# Fitting a minibinder to a Bacteroidota plasmid stabilization protein

How does a small helical protein cover a surface that is partly oily and partly charged? This site, on a plasmid stabilization system protein from Bacteroidota, mixes phenylalanine, leucine and isoleucine with lysine, arginine and glutamate across helix, loop and strand. Burying the nonpolar groups is generally favorable, while stripping water from the charged ones has a price.

Target sequence: MKIVWTKKARERFGEILEYIELKFGSTARRSFITKTKAFTRLLYEFPEIGTLEIPEKKIRGFQITKQTRVFYRLKNDQIILLTFFDSRQDPQKKPQ

Starting binder: QSKGSKSKELEKAEEAKQNFRIRQLLFNLMVLKAEGKISREEFRKEFYKIAKKAGKSPAIQKFLKKFARKNGLSDVYESVQ

This is the structural model for those sequences.
């Protein structure tokens, strides 16, 4: 089974890396990359490792860090990384 | 829903939660090893503890056995059995 990144997944991953480096430094950035690599290694061996979070769309999720969750789907013998969500970036609500 | 049927559903839900926690613990252990924060000896000891906590369901045991094989921990896995 092959791991494929959507355009959205690549973009969100890059945005999260940039945020982490700016806010917490290069050591934190490297740690996040290490955690993502560890996740993809496990995902390759165990495609159903994530929790089925949106069953009707067959979307699974897995917590990579306390703040970042990755979402993926299994389709046509592929593991499709759909997006990453990082709760630390969400607090930027527009104040009124 | 009869009490017997609901009890079985609760047991399956509890098993699924435990299995998910075991998979999460193994992921965290891999991260520690990859970051160079634990030794090979400590990695083996922590795997033993995690494997000992796991339930006996075929799903989680298959996961543990494969994980052990891929990480050179088959001897440790067998010692838990």
């Amino acid at each position: 089974m092959k791991i494929v990144w959507t355009k959205k997944a690549r973009e969100r991953f890059g945005e999260i890396l940039e945020y982490i480096e700016l806010k917490f430094g290069s050591t934190a950035r490297r740690s996040f990359i290490t955690k993502t690599k560890a996740f993809t290694r496990l995902l390759y061996e165990f495609p159903e490792i994530g929790t089925l979070e949106i069953p009707e769309k067959k979307i699974r999720g897995f917590q990579i860090t306390k703040q970042t969750r990755v979402f993926y789907r299994l389709k046509n013998d592929q593991i499709i990384l759909l997006t990453f969500f990082d709760s630390r970036q969400d607090p930027q609500k527009k104040p009124q | 829903q009869s009490k017997g049927s609901k009890s079985k559903e609760l047991e399956k839900a509890e098993e699924a939660k435990q299995n998910f926690r075991i998979r999460q613990l193994l992921f965290n252990l891999m991260v520690l090893k990859a970051e160079g924060k634990i030794s090979r000896e400590e990695f083996r000891k922590e795997f033993y503890k995690i494997a000992k906590k796991a339930g006996k369901s075929p799903a989680i045991q298959k996961f543990l056995k494969k994980f052990a094989r891929k990480n050179g921990l088959s001897d440790v896995y067998e010692s838990v059995q």

All structures and outcomes here come from a predictive model, not from an assay. Each step makes one mutation in the reference, meaning the best design so far. Target residues are always marked as such, and all others are the binder's.

## Helix 3 and the middle of helix 1

Problem: What happens when F63V puts a small, branched side chain on helix 3?

Solution: Predicted binding is reduced, and the start remains the reference. F63 rests against target loop residues F46 and I49. The model cannot place the valine variant reliably, so we can only infer that valine is too short to replace the ring.

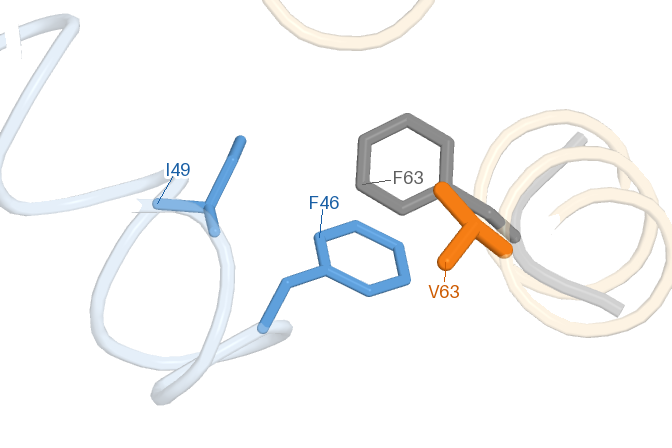
F63V beside target F46 and I49, with the old side chain gray, the new one orange and target residues blue. Throughout, dashed lines are the polar contacts of just the one model drawn; the text follows the consensus of the predictions, so the two can differ.

Problem: Farther along helix 3, K70L trades a charge for a hydrocarbon. How does it fare?

Solution: The design is more likely to bind, by the model, and becomes the reference. Lysine forms a salt bridge with target E45, whereas leucine lies against target R41 and E45. Charged side chains have nonpolar stems, and covering these may be worth more than an exposed ion pair.

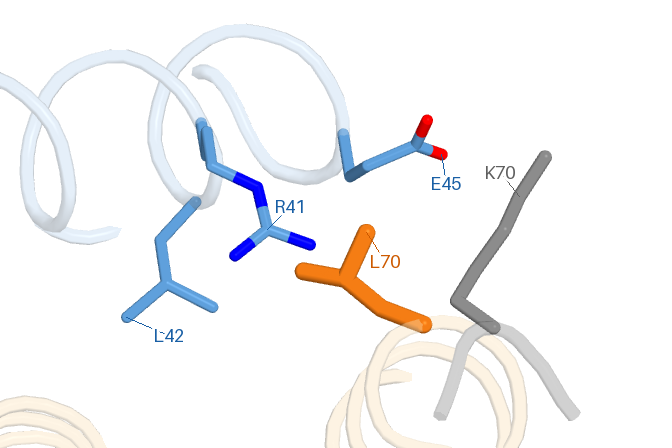
K70L with target R41, L42 and E45.

Problem: On helix 1, what follows from F27M, which replaces a ring with a flexible chain?

Solution: Predicted binding is sharply reduced, so F27 stays. Both side chains reach target A38, F39, L42, F62 and I64, a nonpolar pocket between helix and strand. R23 also loses its hydrogen bond to the backbone of target I49. Methionine probably touches the pocket walls without filling the space as a rigid ring does.

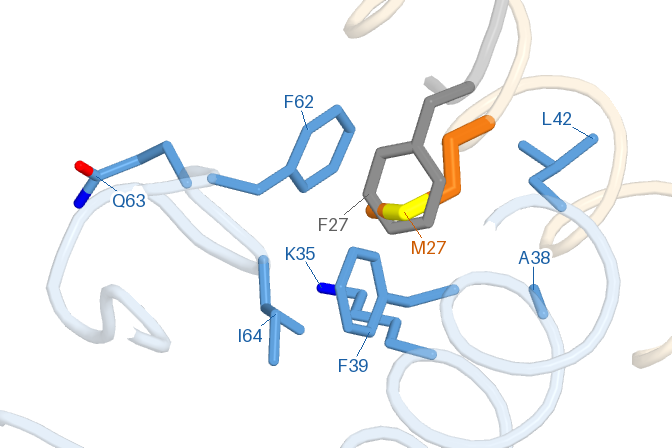
F27M among target residues including A38, F39, L42, F62 and I64.

Problem: How does leucine compare with phenylalanine on helix 3, in F63L?

Solution: By the model, this variant is less likely to bind, and it is set aside. Leucine still meets target F46 and I49. Elsewhere, K66 gains a salt bridge to target E45 and M30 loses touch with target L42. Together with the valine result, this suggests that the loop prefers a broad aromatic face.

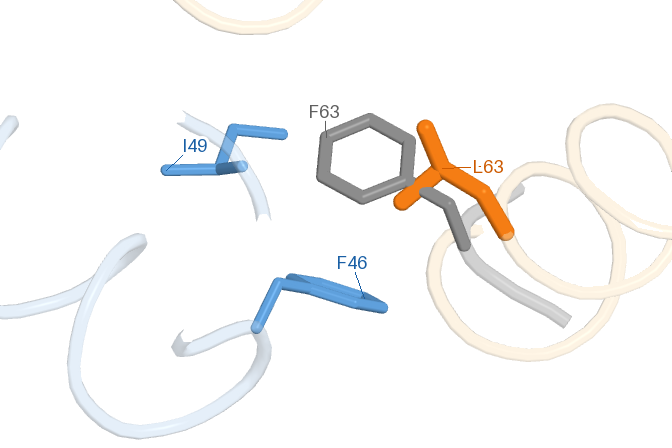
F63L next to target F46 and I49.

## Along helix 1

Problem: F20A cuts a helix 1 ring back to a methyl group. What should we expect?

Solution: Predicted binding is improved, and A20 is carried forward. Phenylalanine leans on target strand residue T51, which alanine only grazes, and R23 loses its hydrogen bond to the backbone of target I49. These losses do not explain the gain, though a bulky ring may sit awkwardly against a small polar threonine.

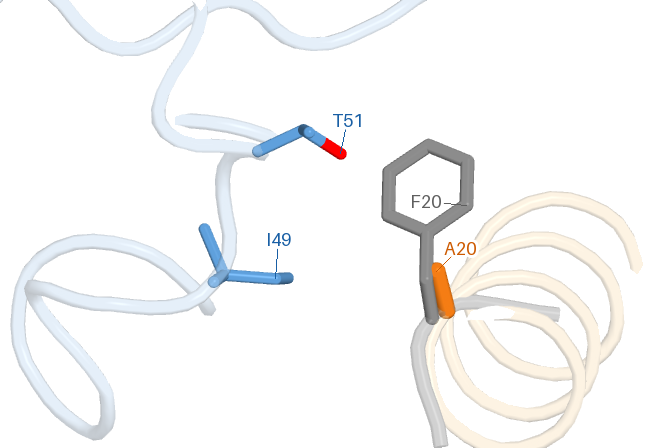
F20A near target I49 and T51.

Problem: What does the larger ring system of F27W do?

Solution: It reduces predicted binding, and the reference stands. Tryptophan keeps phenylalanine's pocket partners and adds a hydrogen bond to the backbone of target I64. Other contacts shift: R23 regains its backbone bond, for example, while M30 leaves target A38 and F67 leaves target L42. The extra bulk plausibly disturbs the neighboring packing.

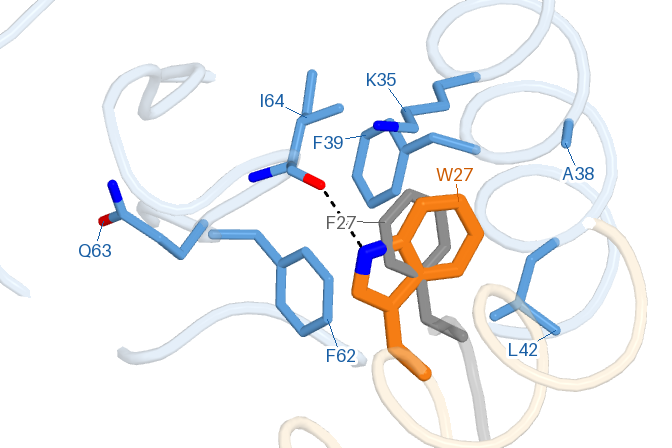
F27W with target residues including A38, F39, L42, F62 and I64.

Problem: One turn along, V31E introduces a negative charge. Which way does the prediction move?

Solution: The model finds the design far less likely to bind, so V31 is kept. Glutamate, like valine, lies against target K35, but makes no salt bridge with it. Binder E35 forms that bridge instead and gives up its hydrogen bond to target S31, while R23 recovers its backbone bond. A likely cost is partly burying the new carboxylate without a partner.

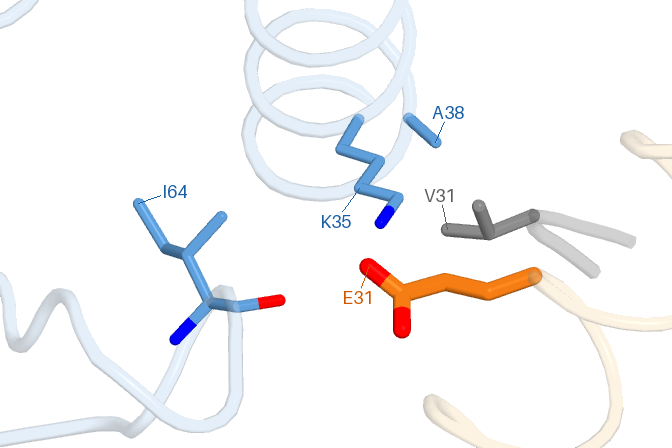
V31E beside target K35, A38 and I64.

Problem: Q24Y exchanges an amide on helix 1 for a phenol. What is the result?

Solution: Predicted binding is reduced, and Q24 remains. Glutamine sits against target F62 and hydrogen-bonds to the backbone of target Q63. Tyrosine merely touches the latter residue. The slim amide seems better shaped to reach the strand's backbone.

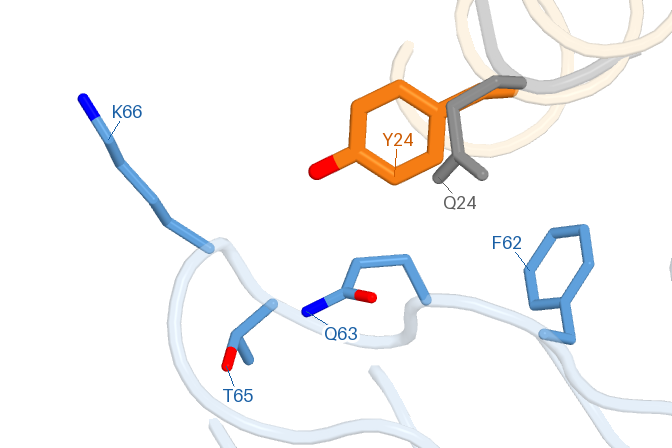
Q24Y with target F62, Q63, T65 and K66.

Problem: What about K3L, near the beginning of helix 1?

Solution: Predicted binding is essentially unchanged, and the mutation is not adopted. Neither side chain makes lasting contact with the target. This is the same exchange that helps at position 70, so its value evidently depends on the surroundings.

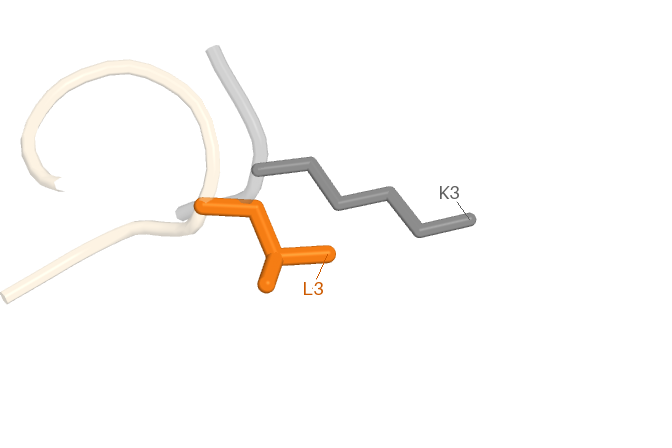
K3L, with no target residue near enough to draw.

Problem: F27I offers a branched aliphatic side chain. How does the model respond?

Solution: Predicted binding falls steeply, and F27 is retained. The reference seats its ring in the target's nonpolar pocket, but the variant yields no trustworthy arrangement to inspect. Isoleucine is shorter and branches near the backbone, so it presumably fills that space poorly.

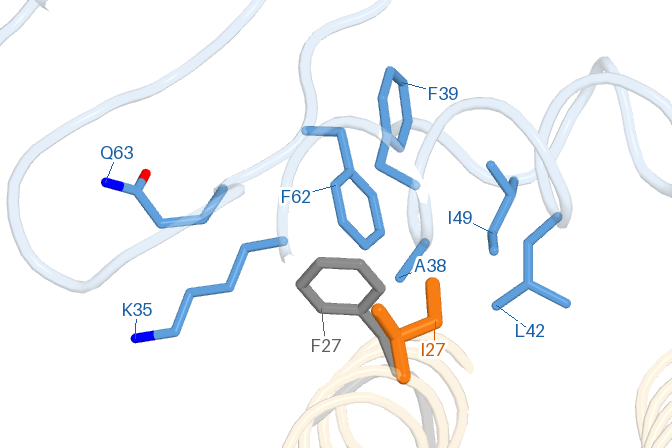
F27I amid target residues including A38, F39, L42 and F62.

Problem: M30Y puts an aromatic ring where helix 1 has a flexible chain. What happens?

Solution: The design is more likely to bind, by the model, and is the new reference. Tyrosine covers target A38 and L42, as methionine does. Meanwhile F67 gains contact with target F46, and R23 again bonds to the backbone of target I49. The stiffer ring may seat both helices better. The R23 bond alone is an unlikely explanation, since it also appears in variants that fare worse.

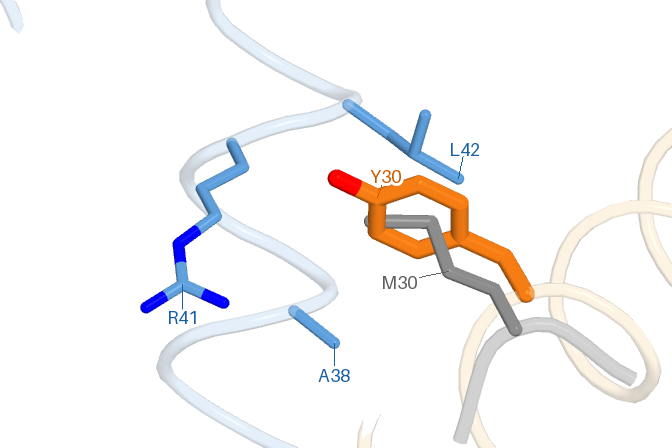
M30Y against target A38, R41 and L42.

Problem: A turn farther on, what does the acidic side chain of A34E bring?

Solution: Predicted binding stays about level, so the reference keeps A34. Alanine has no persistent target partner, while glutamate forms a salt bridge with target R41. Water competes for exposed charges, which may leave this pair with little net value.

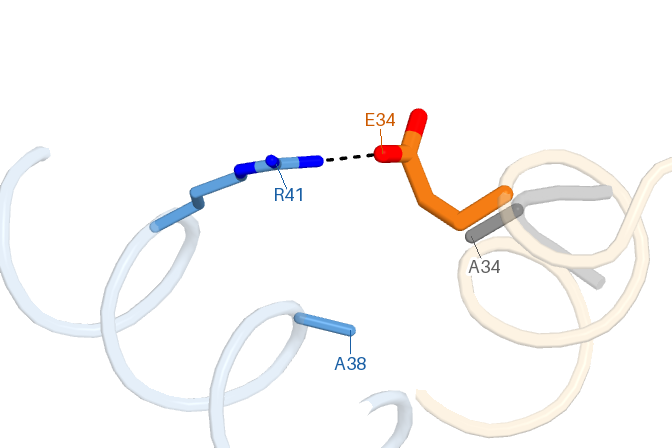
A34E near target A38 and R41.

## Where helices 1 and 3 flank target L42

Problem: On helix 3, what is the effect of swapping a ring for a branched chain with F67I?

Solution: Predicted binding is greatly reduced, and F67 stays. Phenylalanine spans target L42 and F46, whereas isoleucine scarcely reaches the first of them. L70 also loses its contact with target F46. The shorter side chain probably leaves this nonpolar patch poorly covered.

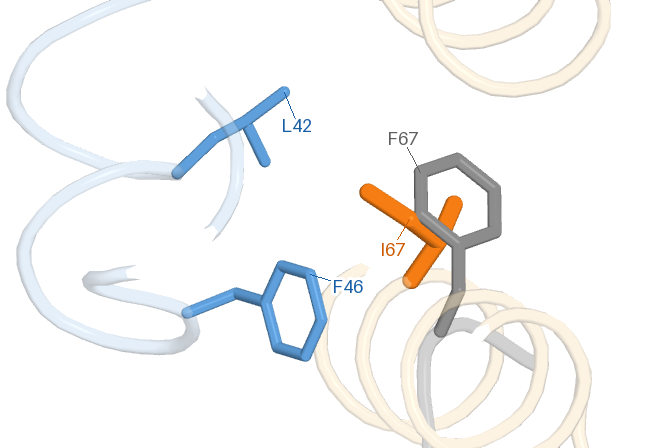
F67I with target L42 and F46.

Problem: Now that A20 and Y30 are present, how does F27M fare?

Solution: The variant is again far less likely to bind, by the model, and is dropped. Methionine keeps target F39, L42 and F62 but now misses target A38 and I64, and R23 loses its backbone bond. The preference for phenylalanine holds in both backgrounds, which suggests that it comes from the pocket itself.

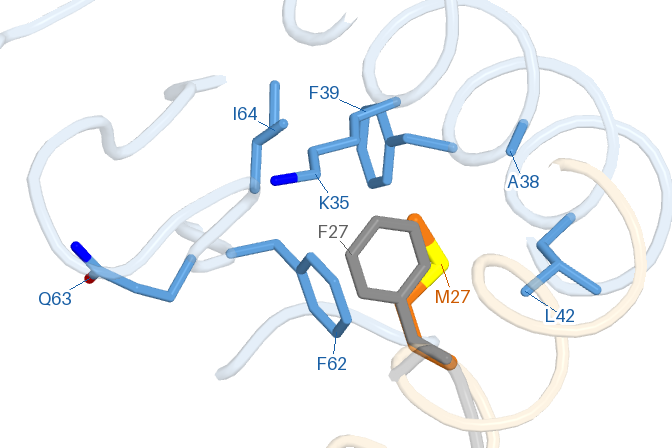
F27M with target residues including A38, F39, L42, F62 and I64.

Problem: Y30A trims a helix 1 ring to a methyl group. What does this step do?

Solution: It causes a large drop in predicted binding, so Y30 is kept. Tyrosine lies over target A38 and L42, but alanine only brushes the leucine, and F67 parts from target F46. With tyrosine ahead of both methionine and alanine, this position appears to reward broad coverage, and perhaps support for helix 3.

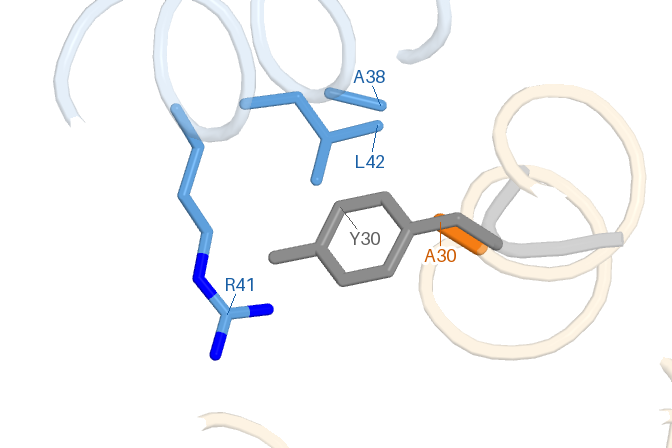
Y30A beside target A38, R41 and L42.

Problem: What if helix 3 carries a carboxylate in place of a ring, as in F67E?

Solution: The model makes binding much less likely, and the reference is unaltered. It finds no dependable placement for the variant, so the new contacts are unknown. Since F67 nestles against target L42 and F46, a charge there would presumably lose water and find no partner.

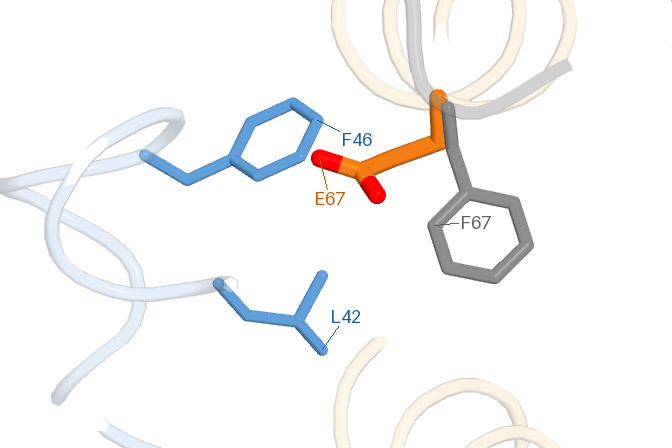
F67E, laid onto the earlier design's pose, with target L42 and F46.

Problem: Next door, K66F replaces a charge with a ring. Where does that leave the design?

Solution: Predicted binding is about the same, and K66 remains. Lysine touches target E45 and F46, with a salt bridge and a backbone hydrogen bond to that glutamate. Phenylalanine gives up those bonds but adds contact with target L42. Elsewhere K62 reaches target F46, while Q24 loses target F62 and F67 loses target L42 and F46. The gains and losses seem to cancel, perhaps because neighboring rings compete for one patch.

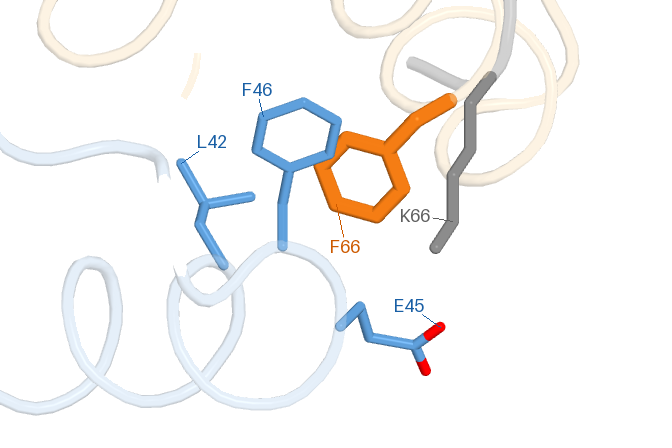
K66F with target L42, E45 and F46.

## The whole interface

The best design is the start with F20A+M30Y+K70L, and its predicted binding is greatly improved. The model places its interface with confidence.

Final sequence: QSKGSKSKELEKAEEAKQNARIRQLLFNLYVLKAEGKISREEFRKEFYKIAKKAGKSPAIQKFLKKFARLNGLSDVYESVQ

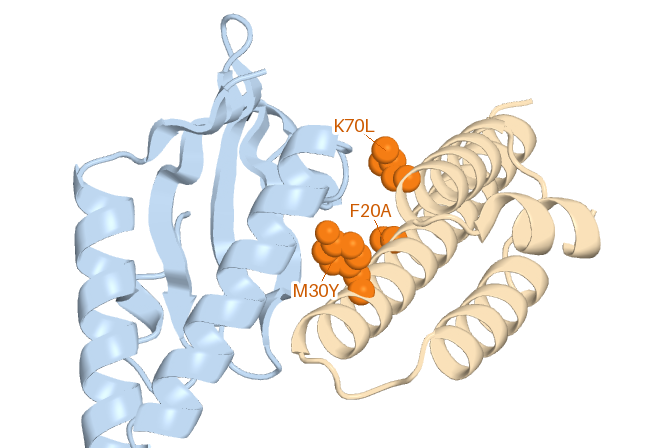
The final complex, with the target pale blue, the binder pale orange and the side chains changed by F20A+M30Y+K70L as orange spheres.

What, then, does this target want? The predictions favor an aromatic center shared between two binder helices. Helix 1 supplies phenylalanine at 27 for the pocket of target A38, F39, L42, F62 and I64, and tyrosine at 30 over target A38 and L42. Helix 3 supplies phenylalanines at 63 and 67, which together cover target L42, F46 and I49.

Around that center, they favor a small residue at 20, glutamine at 24 to reach the strand backbone, valine over glutamate at 31, and leucine over lysine at 70. Salt bridges at the rim, from positions 34 or 66, bring no clear predicted advantage. By the model, the things to avoid are shrinking the central rings, enlarging 27 to tryptophan, and placing a negative charge at 31 or 67.